# Reading side-chain edits in a minibinder for a DUF302 protein

The target was a bacterial DUF302 domain-containing protein.

Target sequence: MNRNENLYSVESDKDVTQFVADFSAIAAANEFVINNADSMSMKENFRAHGGIVPDEFDLHMVQLCKPTKADKSLTFNPERAVLMPKFVMVFSKNGKTQIRYMSYSAADIAEIVPGDADFPASLDQTFAKIRSMIDEAK

Starting minibinder sequence: SLRGMSPAQIRRQRFSLKVAIRLLKRLMDSGKPITEQQMNMLFYGLSKSLRKEIVRAARRALKKGLSFEETAAALERAFDAS

This is the structural model for those sequences.
């Protein structure tokens, strides 16, 4: 049982690179942008800055955004910004590809960004869309 | 390019191309212009050099107004020629 309903946790028979490629293409087809497309591999990022990871380490951080909605949302209320970044984590563990996506409950959104009645429902629609794209890619 | 790839690597590249072509059909069927970001990400599963050749072929086909079937065939030819 995952007590926190906001953590989406699934696995895939694809290797990490194949899942990330398929997910990125699906996200782009759904008008999302991958903000860090050139730097999703954390192995490469760590090694570029002097970090040491074994060769079998494989974790990709996929940062996505839907800019044609985010621009209006943040223009309306910049306090939303802390909850707007979307990250899908994809990593190898025990020979399986694991996908993790963390969202927020409506109650937490309302607490963090008070006085913004439309934001919880709007953000929840995006969370559901991201989960569906993960399901299509897995 | 395919030069220097193992048979297993080539199979993985061809699989990635077929996934990309399936998603391309979805984009073309939508009737919306395909953005540069969408174009670049569709073929992300291909090696960097192969992606460059395939994206070039895709842009050329779309500029000519080719059908999906004609475009898909052009991409397969560009893959095989690499």
């Amino acid at each position: 049982m995952n007590r926190n309903e906001n953590l989406y946790s699934v696995e895939s028979d694809k290797d990490v690179t194949q899942f990330v490629a398929d997910f990125s293409a699906i996200a782009a087809a759904n008008e999302f942008v991958i903000n860090n497309a050139d730097s999703m591999s954390m192995k490469e990022n760590f090694r570029a800055h002097g970090g040491i990871v074994p060769d079998e380490f494989d974790l990709h951080m996929v940062q996505l955004c839907k800019p044609t909605k985010a621009d209006k949302s943040l223009t309306f209320n910049p306090e939303r910004a802390v909850l707007m970044p979307k990250f899908v984590m994809v990593f190898s563990k025990n020979g399986k590809t694991q996908i993790r996506y963390m969202s927020y409950s409506a109650a937490d959104i309302a607490e963090i960004v008070p006085g913004d009645a439309d934001f919880p429902a709007s953000l929840d629609q995006t969370f559901a869309k991201i989960r569906s794209m993960i399901d299509e890619a897995k | 390019s395919l030069r220097g790839m193992s048979p297993a690597q080539i199979r993985r590249q061809r699989f990635s191309l077929k996934v990309a072509i399936r998603l391309l059909k979805r984009l073309m069927d939508s009737g919306k212009p395909i953005t540069e970001q969408q174009m670049n990400m569709l073929f992300y599963g291909l090696s960097k050099s192969l992606r460059k050749e395939i994206v070039r072929a895709a842009r050329r086909a779309l500029k000519k107004g080719l059908s999906f079937e004609e475009t898909a065939a052009a991409l397969e030819r560009a893959f095989d020629a690499s």

Every structure and binding outcome here was predicted from a modeled interface, and none was measured.

## Design 1: G45V

Replacing the binder's loop residue Gly45 with valine was predicted to diminish binding. The glycine had only grazed target Ala21, and the valine variant could not be placed on the target with confidence. Glycine fits tight spaces and allows unusual backbone angles, so a branched side chain may have crowded the target helix or strained the loop. The starting sequence remained the working design.

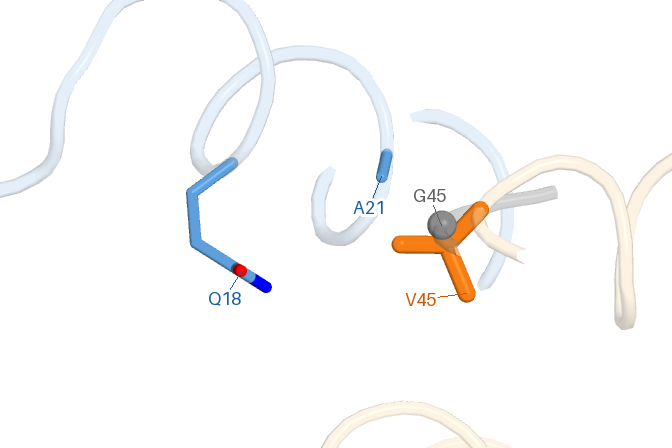
G45V beside target Gln18 and Ala21, with the old side chain in gray, the new one in orange and target residues in blue. In every panel, a dashed line is a polar contact in that particular model; some don't hold up in repeat predictions, and the text doesn't count them.

## Design 2: G45D

With aspartate at the same loop position, the binder was predicted to bind worse. The light touch on target Ala21 gave way to an uncertain pose. Since both a hydrophobic and a charged replacement fared poorly, the likelier requirement was glycine's small size or backbone freedom. Gly45 stayed.

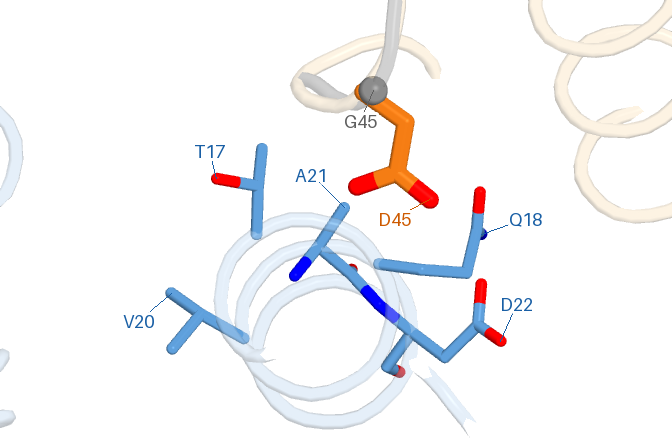
G45D laid onto the earlier design's pose, with target Thr17, Gln18, Val20, Ala21 and Asp22.

## Design 3: M41V

Changing Met41 to valine in the binder's second helix brought a predicted loss. Methionine had packed against target Ala28, Ile34 and Ala37, whereas the variant had no reliable placement. Valine is also hydrophobic, but it is shorter and branches next to the backbone, so it probably could not reach across that patch. The edit was dropped.

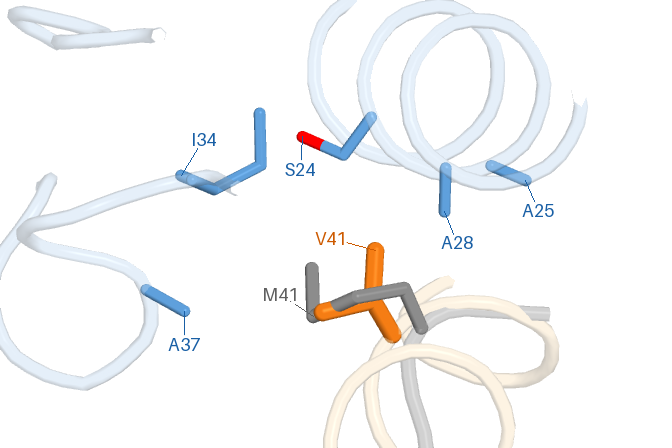
M41V with target Ser24, Ala25, Ala28, Ile34 and Ala37.

## Design 4: R26K

Lysine in place of Arg26, in the binder's first helix, left predicted binding about the same. Arginine had formed a salt bridge with target Glu136. Lysine instead hydrogen-bonded to target Asn30 and lay near the like charge of target Lys129, while binder Ser16 lost its hydrogen bond to target Gln18. The new bond may have offset part of these costs, although the contacts did not fully explain the even result. The working design kept arginine.

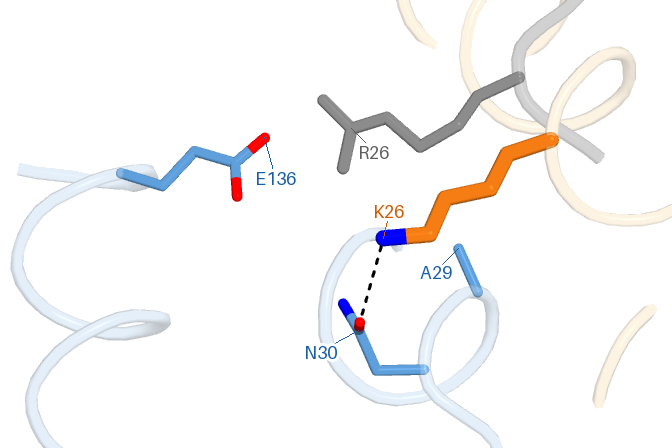
R26K with target Ala29, Asn30 and Glu136.

## Design 5: R26E

Reversing the charge at binder position 26 with glutamate reduced predicted binding. No dependable pose emerged, but an acidic side chain could not replace arginine's salt bridge to target Glu136 and might be repelled by it. Together with the tolerated lysine, this suggested a preference for positive charge here. Arg26 was retained.

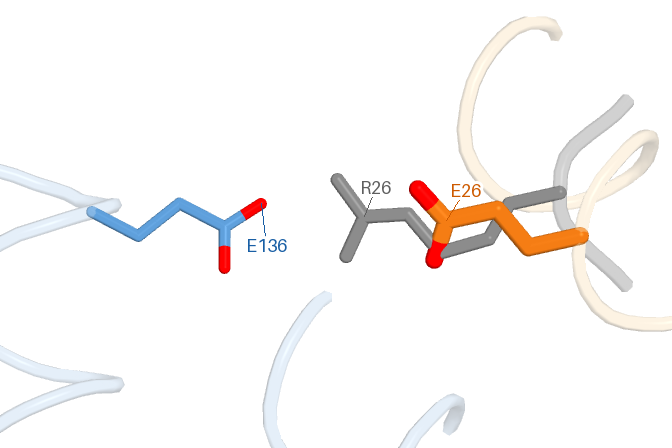
R26E with target Glu136.

## Design 6: L27Y

Swapping Leu27 for tyrosine in the binder's first helix was predicted to diminish binding. Leucine had rested against target Ala29, a nonpolar contact well suited to alanine's methyl group. The variant's binding mode was uncertain, so a poor fit of the larger, rigid ring was only a plausible explanation. The edit was set aside.

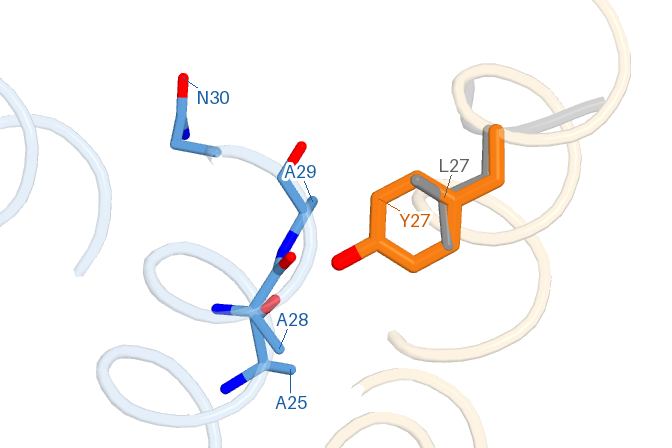
L27Y overlaid on the earlier design's pose, with target Ala25, Ala28, Ala29 and Asn30.

## Design 7: A8S

Predicted binding was essentially unchanged when Ala8, early in the binder's first helix, became serine. Neither residue made a consistent contact with the target, so the added hydroxyl had no evident partner across the interface. The working design kept alanine.

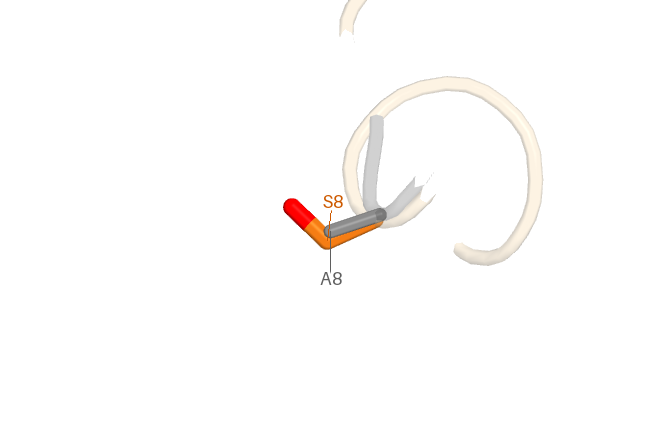
A8S with the old binder laid onto the new pose and no target residue near enough to be drawn.

## Design 8: L42F

Phenylalanine in place of Leu42, in the binder's second helix, produced neither a predicted gain nor a clear loss. Leucine had only brushed target Ala25. A larger hydrophobic residue appeared tolerable, but the variant's pose was too uncertain to say where the ring sat. The edit was not carried forward.

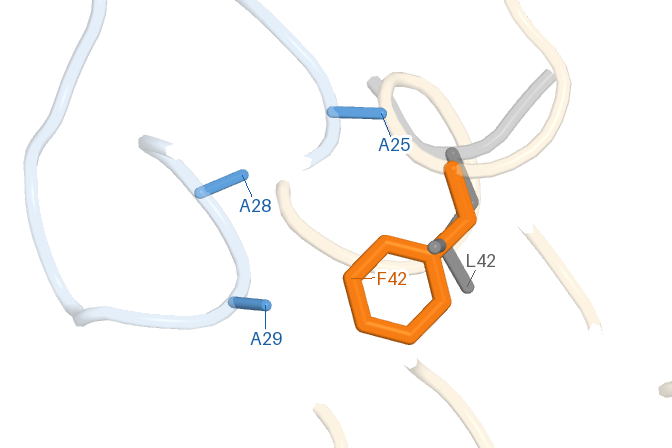
L42F with target Ala25, Ala28 and Ala29.

## Design 9: L42V

When Leu42 was shortened to valine, the binder was predicted to bind worse. Leucine's contact with target Ala25 had already been marginal, and the variant could not be positioned reliably. Valine has less reach than leucine or phenylalanine and is less favorable in a helix, and either property could explain why it differed from them. Leu42 stayed.

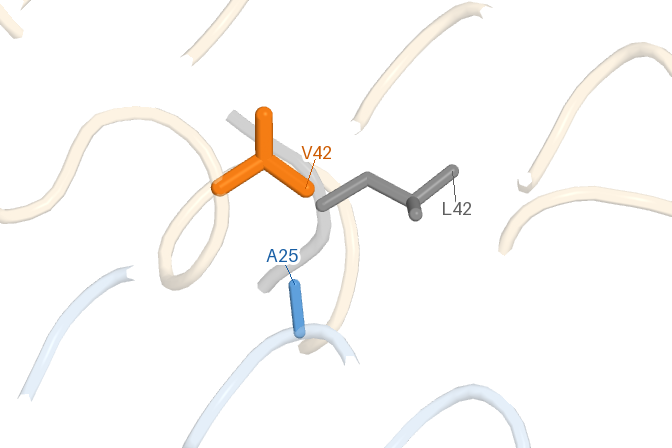
L42V with target Ala25.

## Design 10: L27E

A predicted loss followed the replacement of binder Leu27 with glutamate. The modeled complex was uncertain, but the edit put a charge where leucine had covered target Ala29. Stripping water from a carboxylate is costly, and an alanine methyl offers nothing polar in return, which may account for the result. The working design was left as it was.

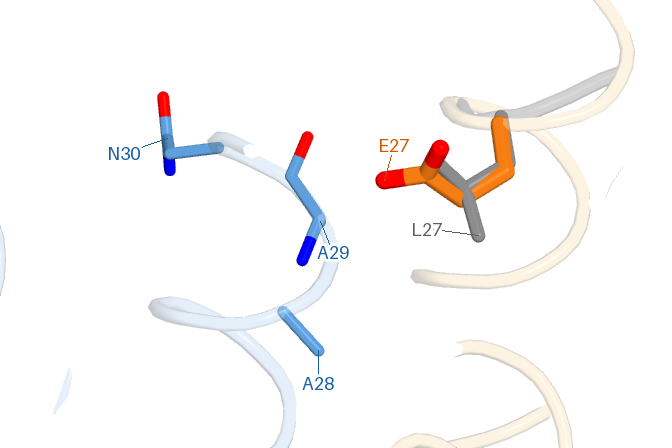
L27E laid onto the earlier design's pose, with target Ala28, Ala29 and Asn30.

## Design 11: Y44M

Exchanging the binder's loop residue Tyr44 for methionine made little difference to predicted binding. Tyrosine had hydrogen-bonded to the backbone of target Ala37 and packed against target Met40. Methionine gave up that bond and lay against target Ser24, Ala37 and Met40.

Nearby, binder Met41 traded its contact with target Ala37 for target Ala27 and Val33, and binder Leu42 settled against target Ala25. The added packing seemed to balance the missing hydrogen bond. Tyr44 was retained.

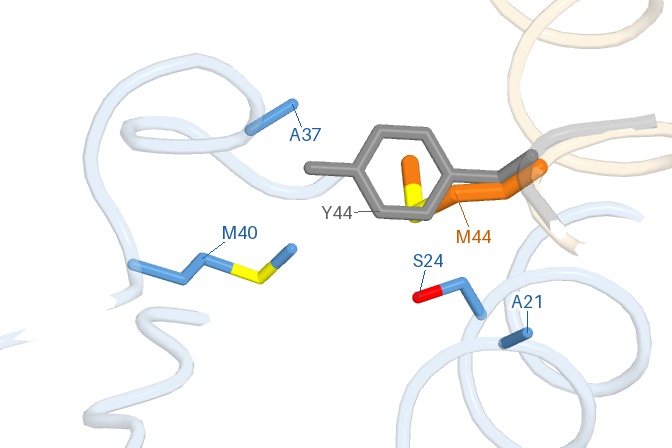
Y44M with target Ala21, Ser24, Ala37 and Met40.

## Design 12: M41Q

Changing Met41 to glutamine in the binder's second helix was predicted to boost binding greatly. Methionine had offered only packing, against target Ala28, Ile34 and Ala37. Glutamine packed against target Ser24, Ala28, Val33 and Ile34, and also hydrogen-bonded to the backbone of target Ser24, Phe32 and Ile34.

Here a target helix runs into a loop, an arrangement that can leave backbone groups available for bonding. Glutamine has roughly methionine's reach, which valine lacks, and ends in an amide that both donates and accepts hydrogen bonds. That pairing of length and polarity probably suited the site.

Elsewhere, binder Arg12 gained a salt bridge to target Asp15 and a hydrogen bond to target Gln18. Binder Leu42 gained packing against target Ala25, while binder Gln38 stopped packing against target Ala28. The M41Q variant became the working design.

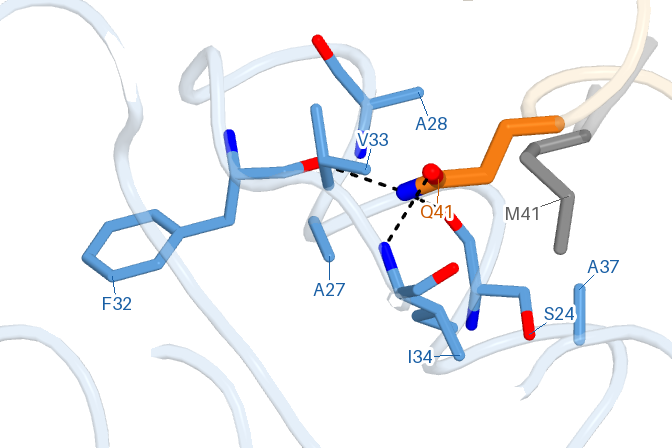
M41Q with target Ser24, Ala27, Ala28, Phe32, Val33, Ile34 and Ala37.

## Design 13: V19R

Arginine in place of Val19, in the binder's first helix, caused a large predicted loss relative to the new working design. Valine had packed against target Asp22. Arginine kept that contact and added a salt bridge to the same residue, but it also came close to the positive charge of target Lys14.

Target Gln18 meanwhile lost its packing with binder Phe15 and its hydrogen bond with binder Ser16. Repulsion and disturbed neighbors apparently outweighed the salt bridge, a reason to judge any charge pair with its surroundings. Val19 stayed.

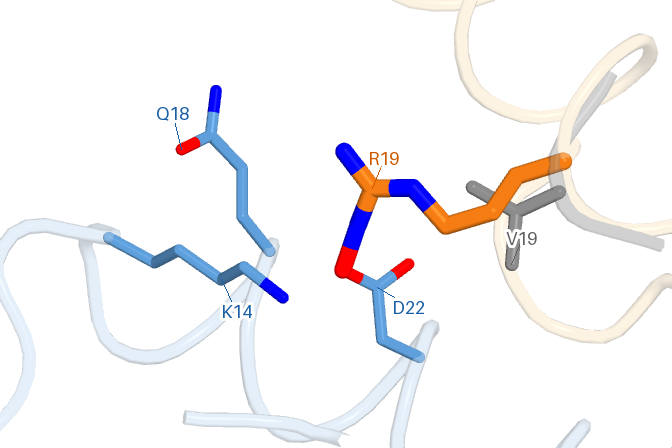
V19R with target Lys14, Gln18 and Asp22.

## Design 14: Q41Y

With tyrosine replacing Gln41, the binder was predicted to bind far worse. Glutamine had bonded to the backbone of target Ser24, Phe32 and Ile34, and no trustworthy pose was found for the variant. Tyrosine can form hydrogen bonds too, but a hydroxyl at the end of a bulky ring probably could not reproduce the geometry of the slender amide. The working design kept Gln41.

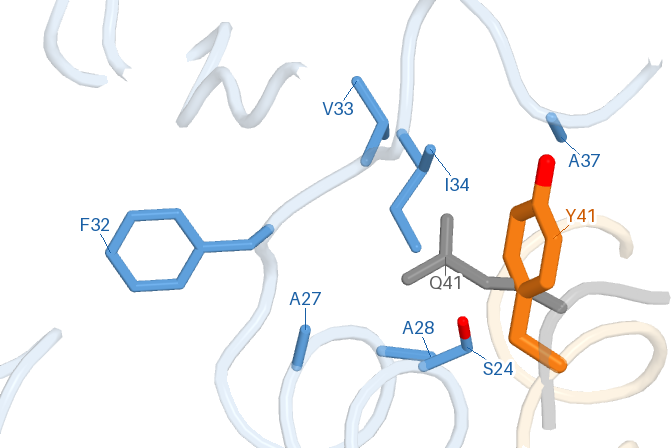
Q41Y with target Ser24, Ala27, Ala28, Phe32, Val33, Ile34 and Ala37.

## Design 15: L27F

Substituting phenylalanine for binder Leu27 sharply reduced predicted binding. The ring kept leucine's contact with target Ala29 and also reached target Ala28, so the contacts alone did not explain the loss. With tyrosine and glutamate also unfavorable, the position seemed to need leucine's particular shape as well as its nonpolar character. The edit was dropped.

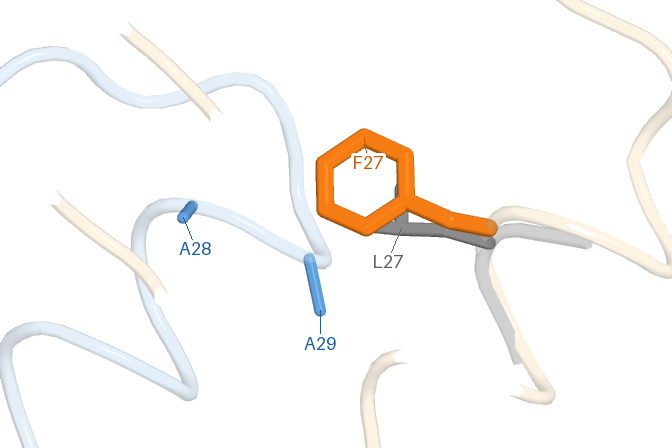
L27F with target Ala28 and Ala29.

## Design 16: K64R

The binder was predicted to bind about equally well with arginine replacing Lys64 in its third helix. Neither side chain engaged the target steadily, and the edit preserved the positive charge, so there was little to alter the interface. Lys64 was retained.

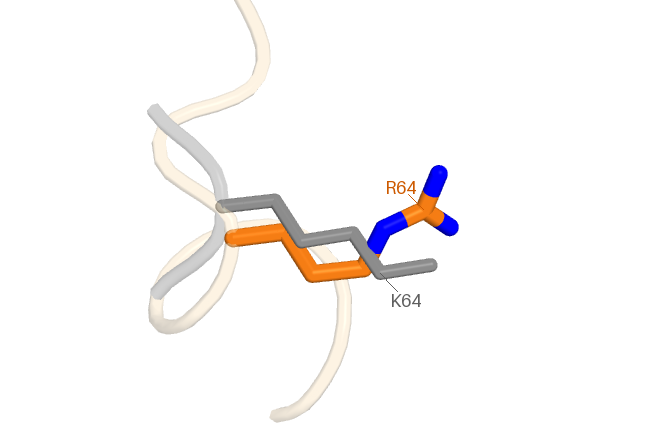
K64R, with no target residue close enough to be drawn.

## Design 17: F15H

Replacing Phe15 with histidine in the binder's first helix improved predicted binding. Phenylalanine had lain against target Gln18. Histidine preserved that packing and added a hydrogen bond to target Asp22. Its ring is flat like phenylalanine's but carries nitrogens that can donate a hydrogen bond, which likely made it a better match for this polar stretch of target helix. F15H joined M41Q in the working design.

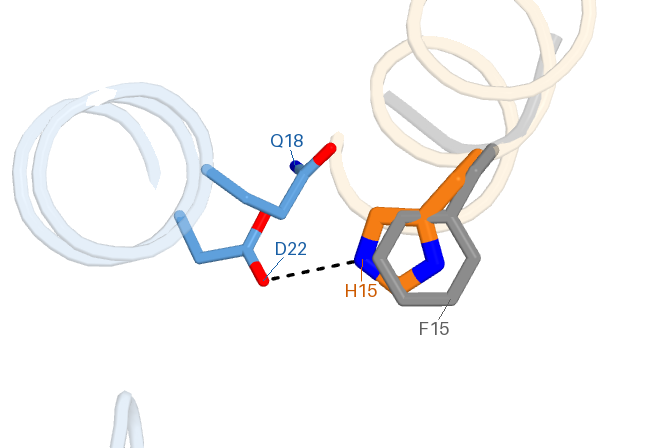
F15H with target Gln18 and Asp22.

## Design 18: S30K

Lysine in place of Ser30, in the binder's first helix, left predicted binding roughly level. Serine had made no lasting target contact, whereas lysine hydrogen-bonded to the backbone of target Ala29 and formed a salt bridge with target Glu31. However, binder Gln38 lost its hydrogen bond to the backbone of target Ala28. That loss, along with the cost of holding a flexible lysine still, may have canceled the benefit. The edit was not kept.

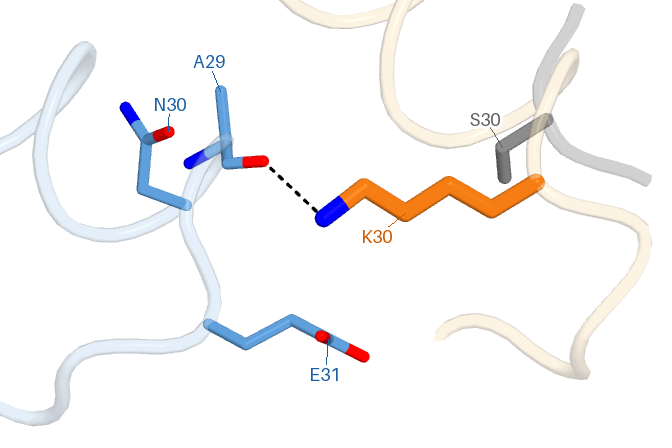
S30K with target Ala29, Asn30 and Glu31.

## The final design

The best design overall was F15H/M41Q, which was predicted to bind far better than the starting minibinder and had a confidently modeled interface.

Final sequence: SLRGMSPAQIRRQRHSLKVAIRLLKRLMDSGKPITEQQMNQLFYGLSKSLRKEIVRAARRALKKGLSFEETAAALERAFDAS

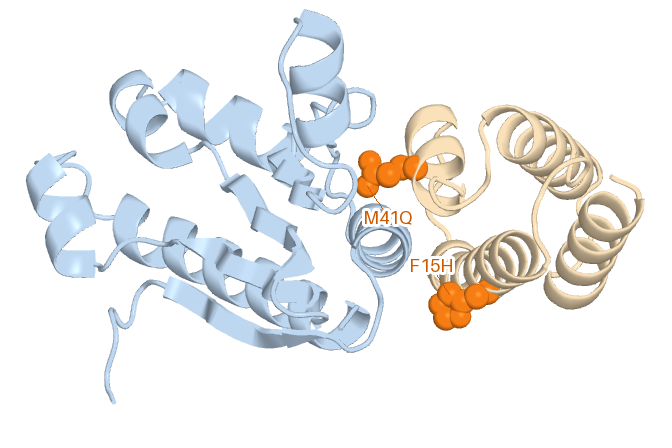
The whole final complex, with the target in pale blue, the binder in pale orange and the side chains changed by F15H/M41Q as orange spheres.

## What this target wants from a binder

The predictions favored, above all, glutamine at binder position 41, where a slim amide reached the backbone of target Ser24, Phe32 and Ile34. Methionine, valine and tyrosine all served less well. Around it, binder Gln38 and Tyr44 bonded to the backbone of target Ala28 and Ala37, respectively, and binder Gln37 packed against target Val33. Methionine was an acceptable alternative at binder position 44.

The nonpolar part of the target helix was covered by leucines: binder Leu23 against target Ala25, Ile26 and Ala29, binder Leu27 against target Ala29, and binder Leu42 against target Ala25. Position 27 favored leucine over every replacement tried, while position 42 also tolerated phenylalanine, though with an uncertain pose.

At the polar end of that helix, the predictions favored histidine at binder position 15, meeting target Gln18 and Asp22, and compact valine at position 19. Binder Ser16 also bonded to target Gln18. Salt bridges completed the modeled interface, linking binder Arg12, Arg26 and Lys32 to target Asp15, Glu136 and Glu31, respectively.

On the binder, the predictions disfavored glutamate at 26 or 27, aromatic rings at 27 or 41, valine at 41 or 42, arginine at 19, and valine or aspartate in place of Gly45. They favored edits that kept a side chain's approximate size and packing while adding hydrogen bonds to target groups already within reach.